Shaping an antibody Fv against a DUF2750 domain-containing protein from Ferrimonas

A surface that mixes charged and oily side chains poses an awkward problem: a binder must cover the oily parts without stranding the charges away from water. This Ferrimonas protein presented such a site, largely on helices. All structures and binding outcomes here are computational predictions, not experimental measurements.

Target: MINMNTVSDTVKRFVDATFEGRGFWGLTKGDEWVICDSAQFENADVLPLWSSESAAREHCVEEWEEYEVAMIPLEDFFEIWLNELNQDGVLIGCDWQLSLDGEEIDAMELAKLYQA

Starting Fv: VH: DVQLQESGPSLVKPSQTLSLTCSVTGDSISSGYWSWIRKFPGNRLEYMGYVNEDDDTYYNPSLKSRISITRDTSKNQYYLDLNSVTTEDTATYYCANLLYDYWGQGTLVTVSA VL: DIVLTQSPATLSVTPGNSVSLSCRASQSVRISIHWYQQKSHESPRLLIKFAKYLESGIPSRFSGSGSGTDFTLSINSVETEDFGMYFCQQYYDRQRTFGGGTKLEIK

Structure prediction before any mutation:
């Protein structure tokens, strides 16, 4: 089991900020969310999410220029997204920088970090 | 093991500033959101506000400009200052980190002439 | 401002019986209700986040339900260590408002 003592500083800050802000920010075009290939696992998809609107908006450039920033409320993550992401094996990218390499975490493992 | 401990005076006179310290051991306050909560006589709880890793703060509007929450990462402490207190500020004061359910033991502060 | 109204104010129960505690919000807070227990001379202890998600180490006899404005904390087969105050807290906005509490006491 992952706990806060074993996660990177990036994931810890992501959890702290998204809990306080009550949500995640991602990139959408219509009803389609940005999904990337995992850098760590073959045949795995990653949903990149950011802890602030401004951080996400910095990524609306180049191939994602036409995307818009949208919020996933934290309650929607637990009630709606978590089951689908888990069933599809989609990982969460946590506050990726413009290089698009960074922390990836299993959605169920991420959800556990919001429990004390 | 993470421990939070409140310290400061137990008796403050009206119109003075109530100043409390939260000392944190077992975790660093250099990241996260660090809060103050108080419990009035009669068991009413009030969330007062927080300070975070960027020194950003939130203060409950009920406290307006009377409240200041600050931190000192070199001492791993954060602080509550509540100005111009009245007897209505008599309460048990807790420092806390709500995400991780860290709480101090609470310190009773009585405001009396 | 969001107001949370807890009822009943006091609930007397014989150990072994089950109880339900109510929290009603003045406007929808979706599922952003947390539940705390506070025993005499202790700090608050988080039981449930987001209406129904039991915190690690909390006994399974505790459960939560509800969404929108009406929320319930249930304790199945109350044990003697369960007596104390119970508070709901909204996490919908940064005011983090607490309810007035329900005192659970021995009958």
């Amino acid at each position: 089991m992952i706990n806060m003592n074993t996660v990177s500083d990036t994931v810890k800050r992501f959890v702290d900020a998204t809990f306080e802000g009550r949500g995640f920010w991602g990139l959408t075009k219509g009803d389609e969310w940005v999904i990337c290939d995992s850098a760590q696992f073959e045949n795995a998809d990653v949903l990149p999410l950011w802890s602030s609107e401004s951080a996400a908006r910095e990524h609306c450039v180049e191939e994602w220029e036409e995307y818009e920033v949208a919020m996933i409320p934290l309650e929607d993550f637990f009630e709606i997204w978590l089951n689908e992401l888990n069933q599809d094996g989609v990982l969460i990218g946590c506050d990726w920088q413009l290089s698009l390499d960074g922390e990836e975490i299993d959605a169920m493992e991420l959800a556990k970090l919001y429990q004390a | 093991d993470v421990q939070l401990q409140e310290s400061g005076p137990s008796l403050v006179k009206p119109s003075q500033t109530l100043s409390l310290t939260c000392s944190v051991t077992g975790d660093s306050i250099s990241s996260g959101y660090w809060s103050w909560i108080r419990k009035f006589p009669g068991n009413r709880l009030e969330y007062m506000g927080y300070v975070n890793e960027d020194d950003d703060t939130y203060y409950n509007p009920s406290l307006k400009s009377r409240i200041s929450i600050t931190r000192d990462t070199s001492k791993n402490q954060y602080y509550l200052d509540l100005n111009s207190v009245t007897t209505e500020d008599t309460a048990t004061y807790y420092c806390a980190n709500l995400l991780y359910d860290y709480w101090g033991q609470g310190t009773l502060v009585t405001v009396s002439a | 401002d969001i107001v949370l109204t807890q009822s009943p104010a006091t609930l007397s129960v014989t150990p072994g019986n089950s109880v339900s505690l109510s929290c009603r919000a003045s406007q929808s807070v979706r599922i952003s209700i947390h539940w705390y227990q506070q025993k005499s001379h202790e700090s608050p202890r988080l039981l449930i986040k987001f209406a129904k998600y039991l915190e690690s180490g909390i006994p399974s006899r505790f459960s939560g339900s509800g969404s929108g404005t009406d929320f319930t904390l249930s304790i199945n087969s109350v044990e003697t260590e369960d007596f104390g105050m119970y508070f709901c807290q909204q996490y919908y906005d940064r005011q983090r408002t607490f309810g007035g509490g329900t005192k659970l006491e021995i009958k």

Residues are numbered sequentially along each chain, and those without a heavy-chain or light-chain label belong to the target. Initially, the heavy chain lay against the helix bearing Asp16 and Glu20, while the light chain covered Phe19, Arg22, the stretch from Leu74 to Glu79, and the end of the target chain. Each variant was compared with the parent, the best design up to then.

Given light-chain Glu55→Gln and Tyr91→Asp, the model expected greatly improved binding. In CDR-L3, light-chain Tyr91 had rested against Phe19 and Arg22; the aspartate gave up Phe19 but formed a salt bridge and a backbone hydrogen bond with Arg22. In CDR-L2, light-chain Gln55 bonded to the backbone of Gln115 instead of Ala116. Charge pairing plausibly helped, although neither substitution was tested alone. This variant became the parent.

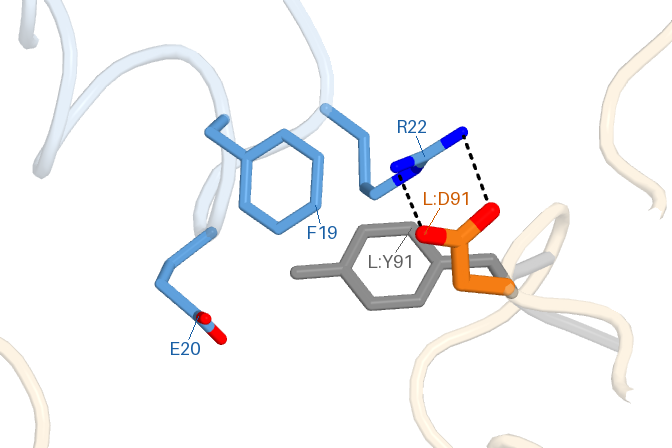
Light-chain Tyr91→Asp beside Phe19, Glu20 and Arg22, with the old side chain gray, the new one orange and target residues blue. Only one of the repeated predictions is pictured each time, with dashes for its possible hydrogen bonds; the text goes by what most predictions agree on, which may be fewer bonds.

With heavy-chain Tyr33→Phe and light-chain Arg94→Gln in place, predicted binding fell sharply. Heavy-chain Tyr33, in CDR-H1, had lain across Asp16, Ala17 and Glu20, whereas the phenylalanine met Phe19 instead. Light-chain Arg94 had only grazed Glu20, and glutamine made no lasting contact. The lost hydroxyl and positive charge may both have suited this acidic patch.

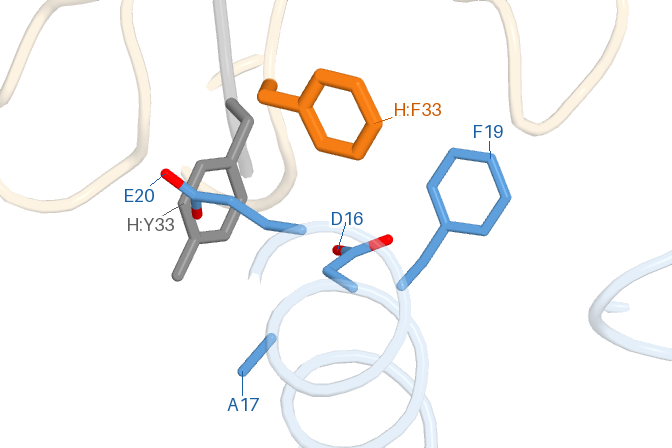
Heavy-chain Tyr33→Phe with Asp16, Ala17, Phe19 and Glu20.

The next change combined light-chain Lys49→Gln, Phe50→Met, Gln55→Ile and Asp91→Tyr, and the predicted hold was far looser. The model could not place this variant reliably. In the parent, light-chain Phe50 had nestled among Leu74, Phe78, Tyr114 and Gln115, while light-chain Lys49 and Gln55 bonded to the target's backbone. Isoleucine cannot make such side-chain bonds, and tyrosine could not form the Arg22 salt bridge.

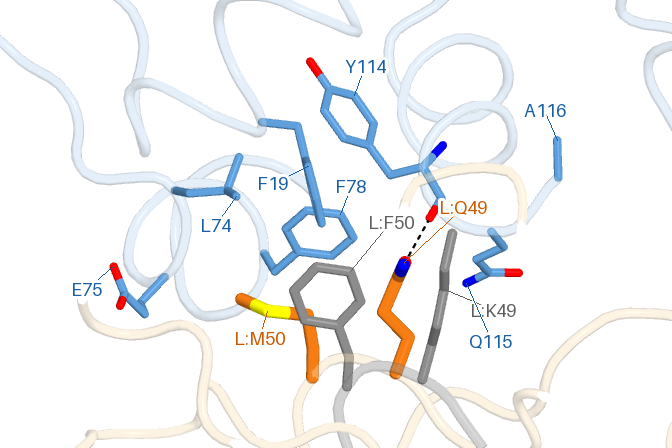
Light-chain Phe50→Met and Lys49→Gln with Phe19, Leu74, Phe78, Tyr114 and Gln115.

For heavy-chain Tyr100→Arg with light-chain Arg30→Ser, Ile33→Leu and Gln95→Pro, the model expected improved binding. In CDR-H3, heavy-chain Arg100 turned a hydrogen bond with Asp16 into a salt bridge and kept contact with Met4, though it approached the like-charged Lys12. Light-chain Ser30 still touched Glu75 but lacked the arginine's salt bridges to Asp76 and Glu79. The other two positions made no stable contact. The Asp16 pairing may have outweighed the losses, and all four substitutions were carried forward.

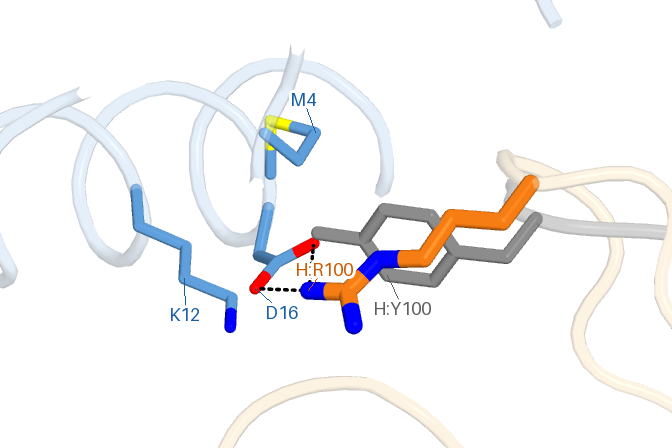
Heavy-chain Tyr100→Arg with Met4, Lys12 and Asp16.

Once light-chain Ile31→Phe, Gln55→Thr, Asp91→Phe and Arg96→His were in place, predicted binding dropped steeply. No dependable complex emerged. Light-chain Asp91 and Arg96 had paired with Arg22 and Glu20, and neither phenylalanine nor a mostly neutral histidine offers the same charge. The contacts of light-chain Ile31 with Glu75 and Glu79, and of light-chain Gln55 with Gln115 and Ala116, were also at stake.

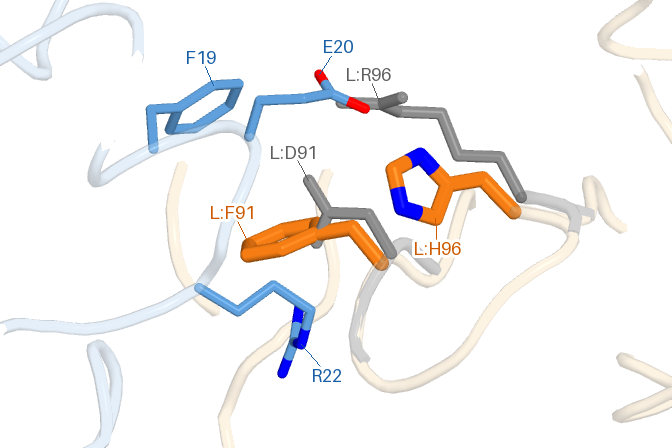
Light-chain Asp91→Phe and Arg96→His, overlaid on the parent's pose, with Phe19, Glu20 and Arg22.

Heavy-chain Gly26→Ser and Ser30→Ala left the predicted hold neither appreciably tighter nor looser. Neither CDR-H1 position engaged the target consistently, before or after, which probably explains the indifference. The parent was kept.

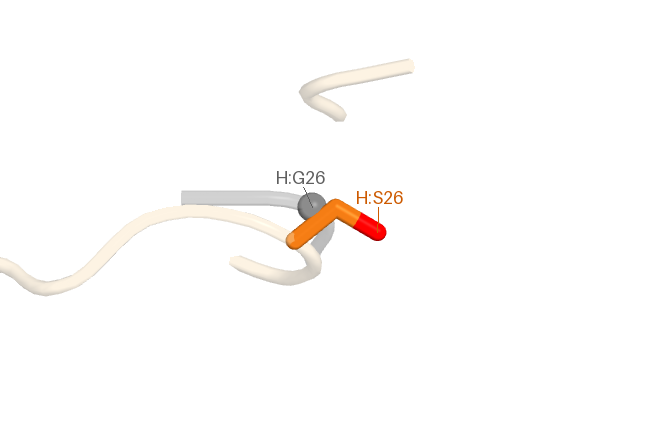
Heavy-chain Gly26→Ser, with no target residue near enough to be drawn.

Given heavy-chain Gly32→Ile and Tyr50→His with light-chain Ser32→Pro and Phe50→Met, the model expected much diminished binding. The variant's placement was uncertain. Heavy-chain Gly32 had bonded through its backbone to Asp16, where a branched side chain might crowd the approach, and heavy-chain Tyr50 had lain against Glu20. Proline removed the light-chain hydroxyl that bonded to Glu75, and methionine replaced the ring beside Leu74 and Phe78.

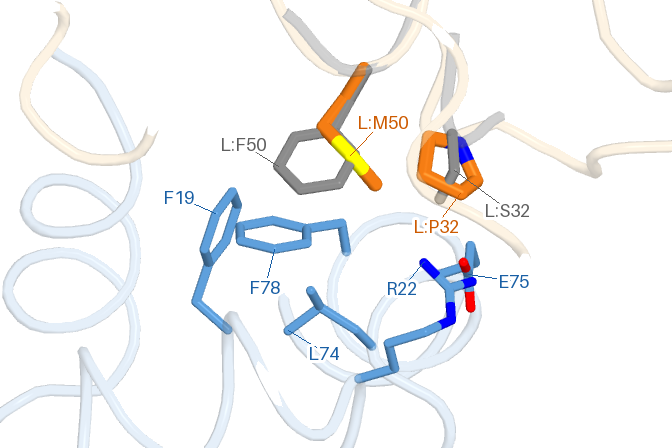
Light-chain Phe50→Met and Ser32→Pro, overlaid on the parent's pose, with Phe19, Arg22, Leu74, Glu75 and Phe78.

With heavy-chain Tyr33→Phe and Tyr50→Gly alongside light-chain Ile31→Arg and Arg96→Asn, computed binding fell a long way. Arginine might seem suited to Glu75 and Glu79, which light-chain Ile31 had touched, but no trustworthy structure showed such pairing. The other three substitutions all altered partners of Glu20, removing a hydroxyl, a whole ring and a charge, which may have masked any benefit.

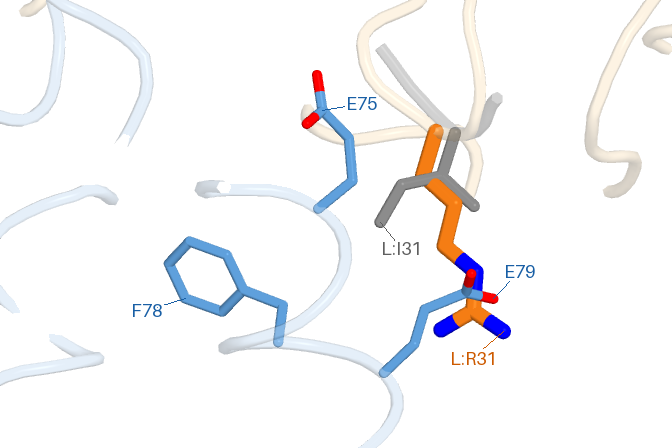
Light-chain Ile31→Arg, overlaid on the parent's pose, with Glu75, Phe78 and Glu79.

Another change joined heavy-chain Gly32→Ala, Tyr50→Phe and Asp101→Leu to light-chain Arg94→Pro; the modelled hold was much looser. Heavy-chain Phe50 preserved the contact with Glu20, and heavy-chain Leu101 settled against Ala116. However, heavy-chain Ala32 only brushed Asp16, without the backbone bond, and light-chain Pro94 lost the salt bridge the arginine had by then made with Glu20. Light-chain Gln55 also lost its hydrogen bonds. Added nonpolar contact apparently could not replace these polar links.

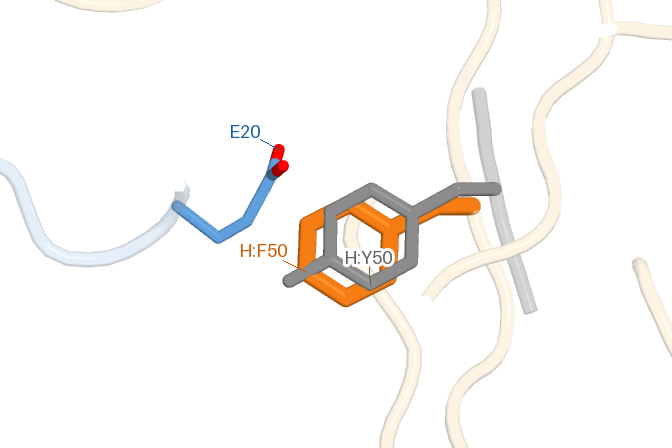
Heavy-chain Tyr50→Phe beside Glu20.

From heavy-chain Gly26→Ser and Asp101→Asn, the model expected improved binding. Heavy-chain Asp101 had made only glancing contact with Ala116, and neither new residue steadily touched the target. Nearby, light-chain Lys49 gained contact with Gln115 and a bond to the Ala116 backbone as light-chain Gln55 lost its bond there, and light-chain Ile31 reached Phe78. The serine had appeared in a neutral variant, hinting that the asparagine mattered, but the contacts offered no clear explanation. Both entered the parent.

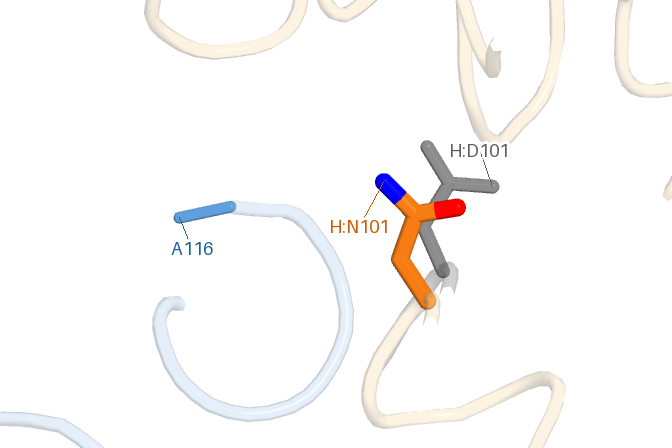
Heavy-chain Asp101→Asn near Ala116.

With heavy-chain Tyr33→Arg and light-chain Ser30→Ala in place, predicted binding fell heavily. The model found no convincing arrangement. Although arginine could complement Asp16 and Glu20, it lacks the broad ring that had spanned them and Ala17. Alanine also removed the hydroxyl of light-chain Ser30, by then bonded to Glu79.

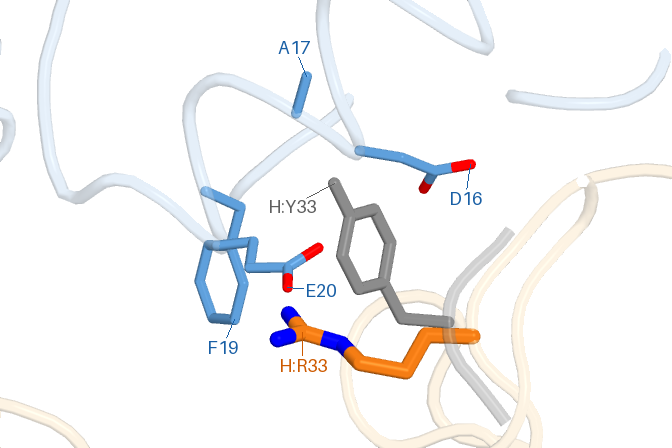
Heavy-chain Tyr33→Arg with Asp16, Ala17, Phe19 and Glu20.

Light-chain Ser32→Glu with Arg94→Tyr made the computed hold far looser. In CDR-L1, the serine had hydrogen-bonded to both Arg22 and Glu75; glutamate merely leaned on Arg22, and light-chain Asp91 lost its salt bridge there. A longer, negative side chain probably fitted poorly so near Glu75. Light-chain Tyr94 still reached Glu20, but with a hydrogen bond in place of a salt bridge.

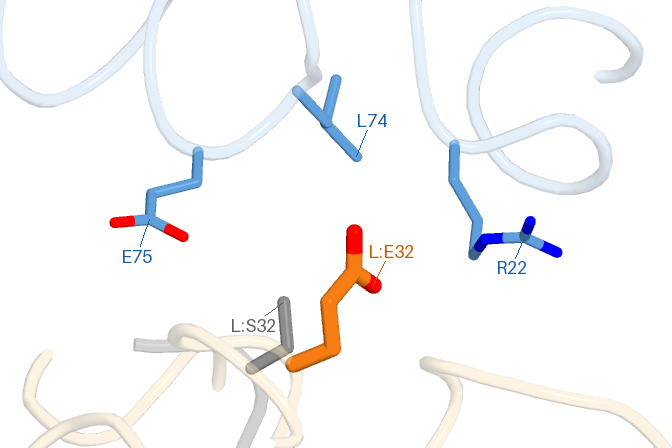
Light-chain Ser32→Glu with Arg22, Leu74 and Glu75.

Given heavy-chain Glu53→Asp, Leu98→Asp and Arg100→Leu with light-chain Asp91→Glu, the model expected severely diminished binding. It gave no reliable geometry. Leucine forfeited the charge that had paired with Asp16, while heavy-chain Asp98 added an acid where there had been no stable contact. The other two substitutions kept their charge but changed its reach, possibly upsetting the salt bridges of heavy-chain Glu53 with Arg13 and light-chain Asp91 with Arg22.

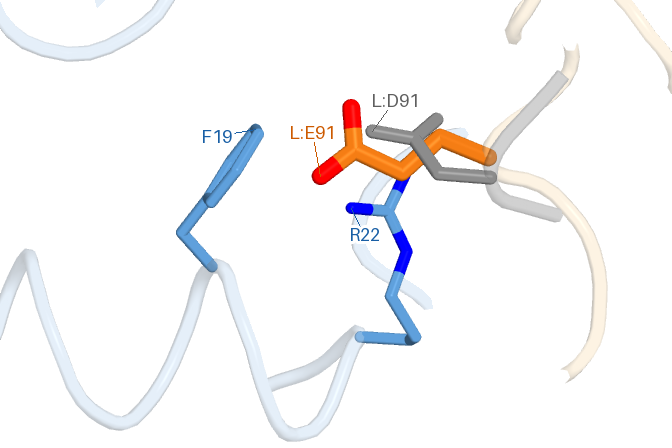
Light-chain Asp91→Glu, overlaid on the parent's pose, with Phe19 and Arg22.

With heavy-chain Tyr33→Arg and Tyr50→Ile in place, predicted binding declined steeply. The binder's position could not be settled. Both tyrosines had lain against Glu20, and heavy-chain Tyr33 had also covered Asp16 and Ala17. Their flat rings may have fitted this helix better than a flexible or branched side chain could.

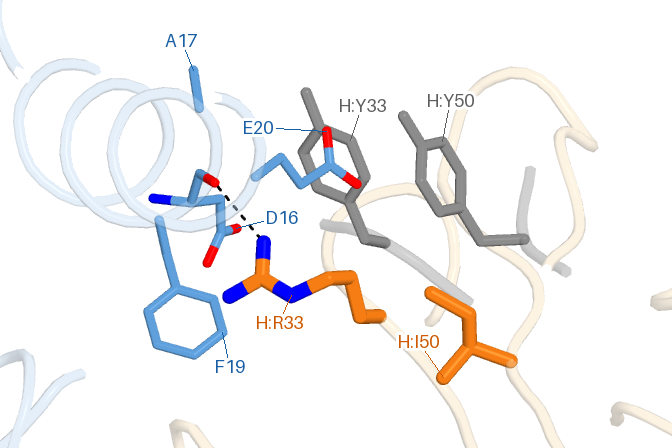
Heavy-chain Tyr33→Arg and Tyr50→Ile with Asp16, Ala17, Phe19 and Glu20.

Heavy-chain Asp27→Glu combined with light-chain Ser30→Val, Ser32→Asn and Phe50→Tyr gave a far looser predicted hold. No credible complex was obtained. Heavy-chain Asp27 had only skirted Asn5 and Lys12, but the light-chain serines had bonded to Glu79, Glu75 and Arg22. Valine cannot do that, asparagine needs more room, and tyrosine would bring a hydroxyl into the largely oily surroundings of light-chain Phe50.

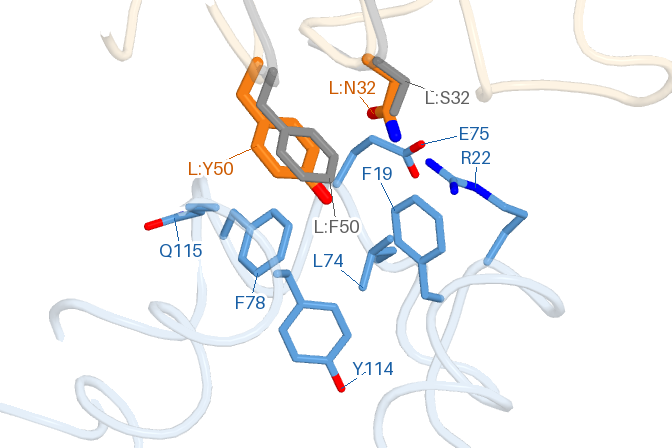
Light-chain Phe50→Tyr and Ser32→Asn, overlaid on the parent's pose, with Phe19, Arg22, Leu74, Glu75, Phe78 and Tyr114.

The best design overall carried heavy-chain Ser26, Arg100 and Asn101 with light-chain Ser30, Leu33, Gln55, Asp91 and Pro95. It was predicted to bind far better than the start, with a confidently modelled interface.

Final Fv: VH: DVQLQESGPSLVKPSQTLSLTCSVTSDSISSGYWSWIRKFPGNRLEYMGYVNEDDDTYYNPSLKSRISITRDTSKNQYYLDLNSVTTEDTATYYCANLLRNYWGQGTLVTVSA VL: DIVLTQSPATLSVTPGNSVSLSCRASQSVSISLHWYQQKSHESPRLLIKFAKYLQSGIPSRFSGSGSGTDFTLSINSVETEDFGMYFCQQDYDRPRTFGGGTKLEIK

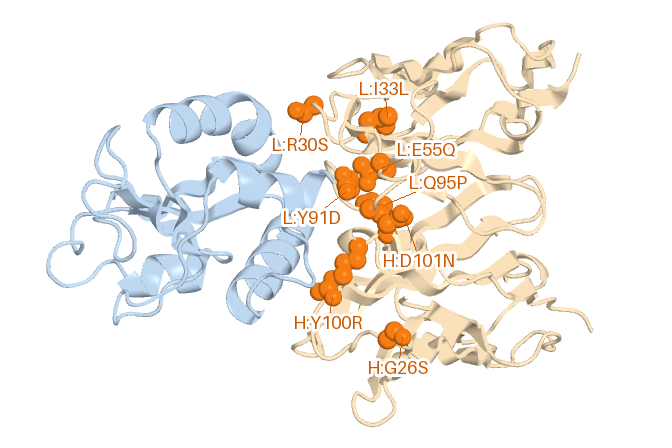
The whole final complex, with the target pale blue, the binder pale orange and side chains differing from the start as orange spheres.

Because substitutions always came in groups, the lessons for single positions remain inferences. The predictions favored matching the target's charges: heavy-chain Arg100 for Asp16, light-chain Arg94 and Arg96 for Glu20, light-chain Asp91 for Arg22, and heavy-chain Glu53 for Arg13. They favored tyrosines at heavy-chain 33 and 50 against the acidic helix, with glycine at heavy-chain 32 bonding to Asp16. The oily patch around Phe19, Leu74 and Phe78 was served by light-chain Phe50 and Ile31 and heavy-chain Leu99. Small hydroxyl side chains at light-chain 30 and 32 suited Glu75 and Glu79, while light-chain Lys49 and Gln55 supplied hydrogen bonds to the backbone from Tyr114 to Ala116.

The predictions argued against replacing the contacting rings, even with close relatives, against enlarging heavy-chain Gly32 or light-chain Ser32, and against giving up the salt bridges to Asp16, Glu20 and Arg22.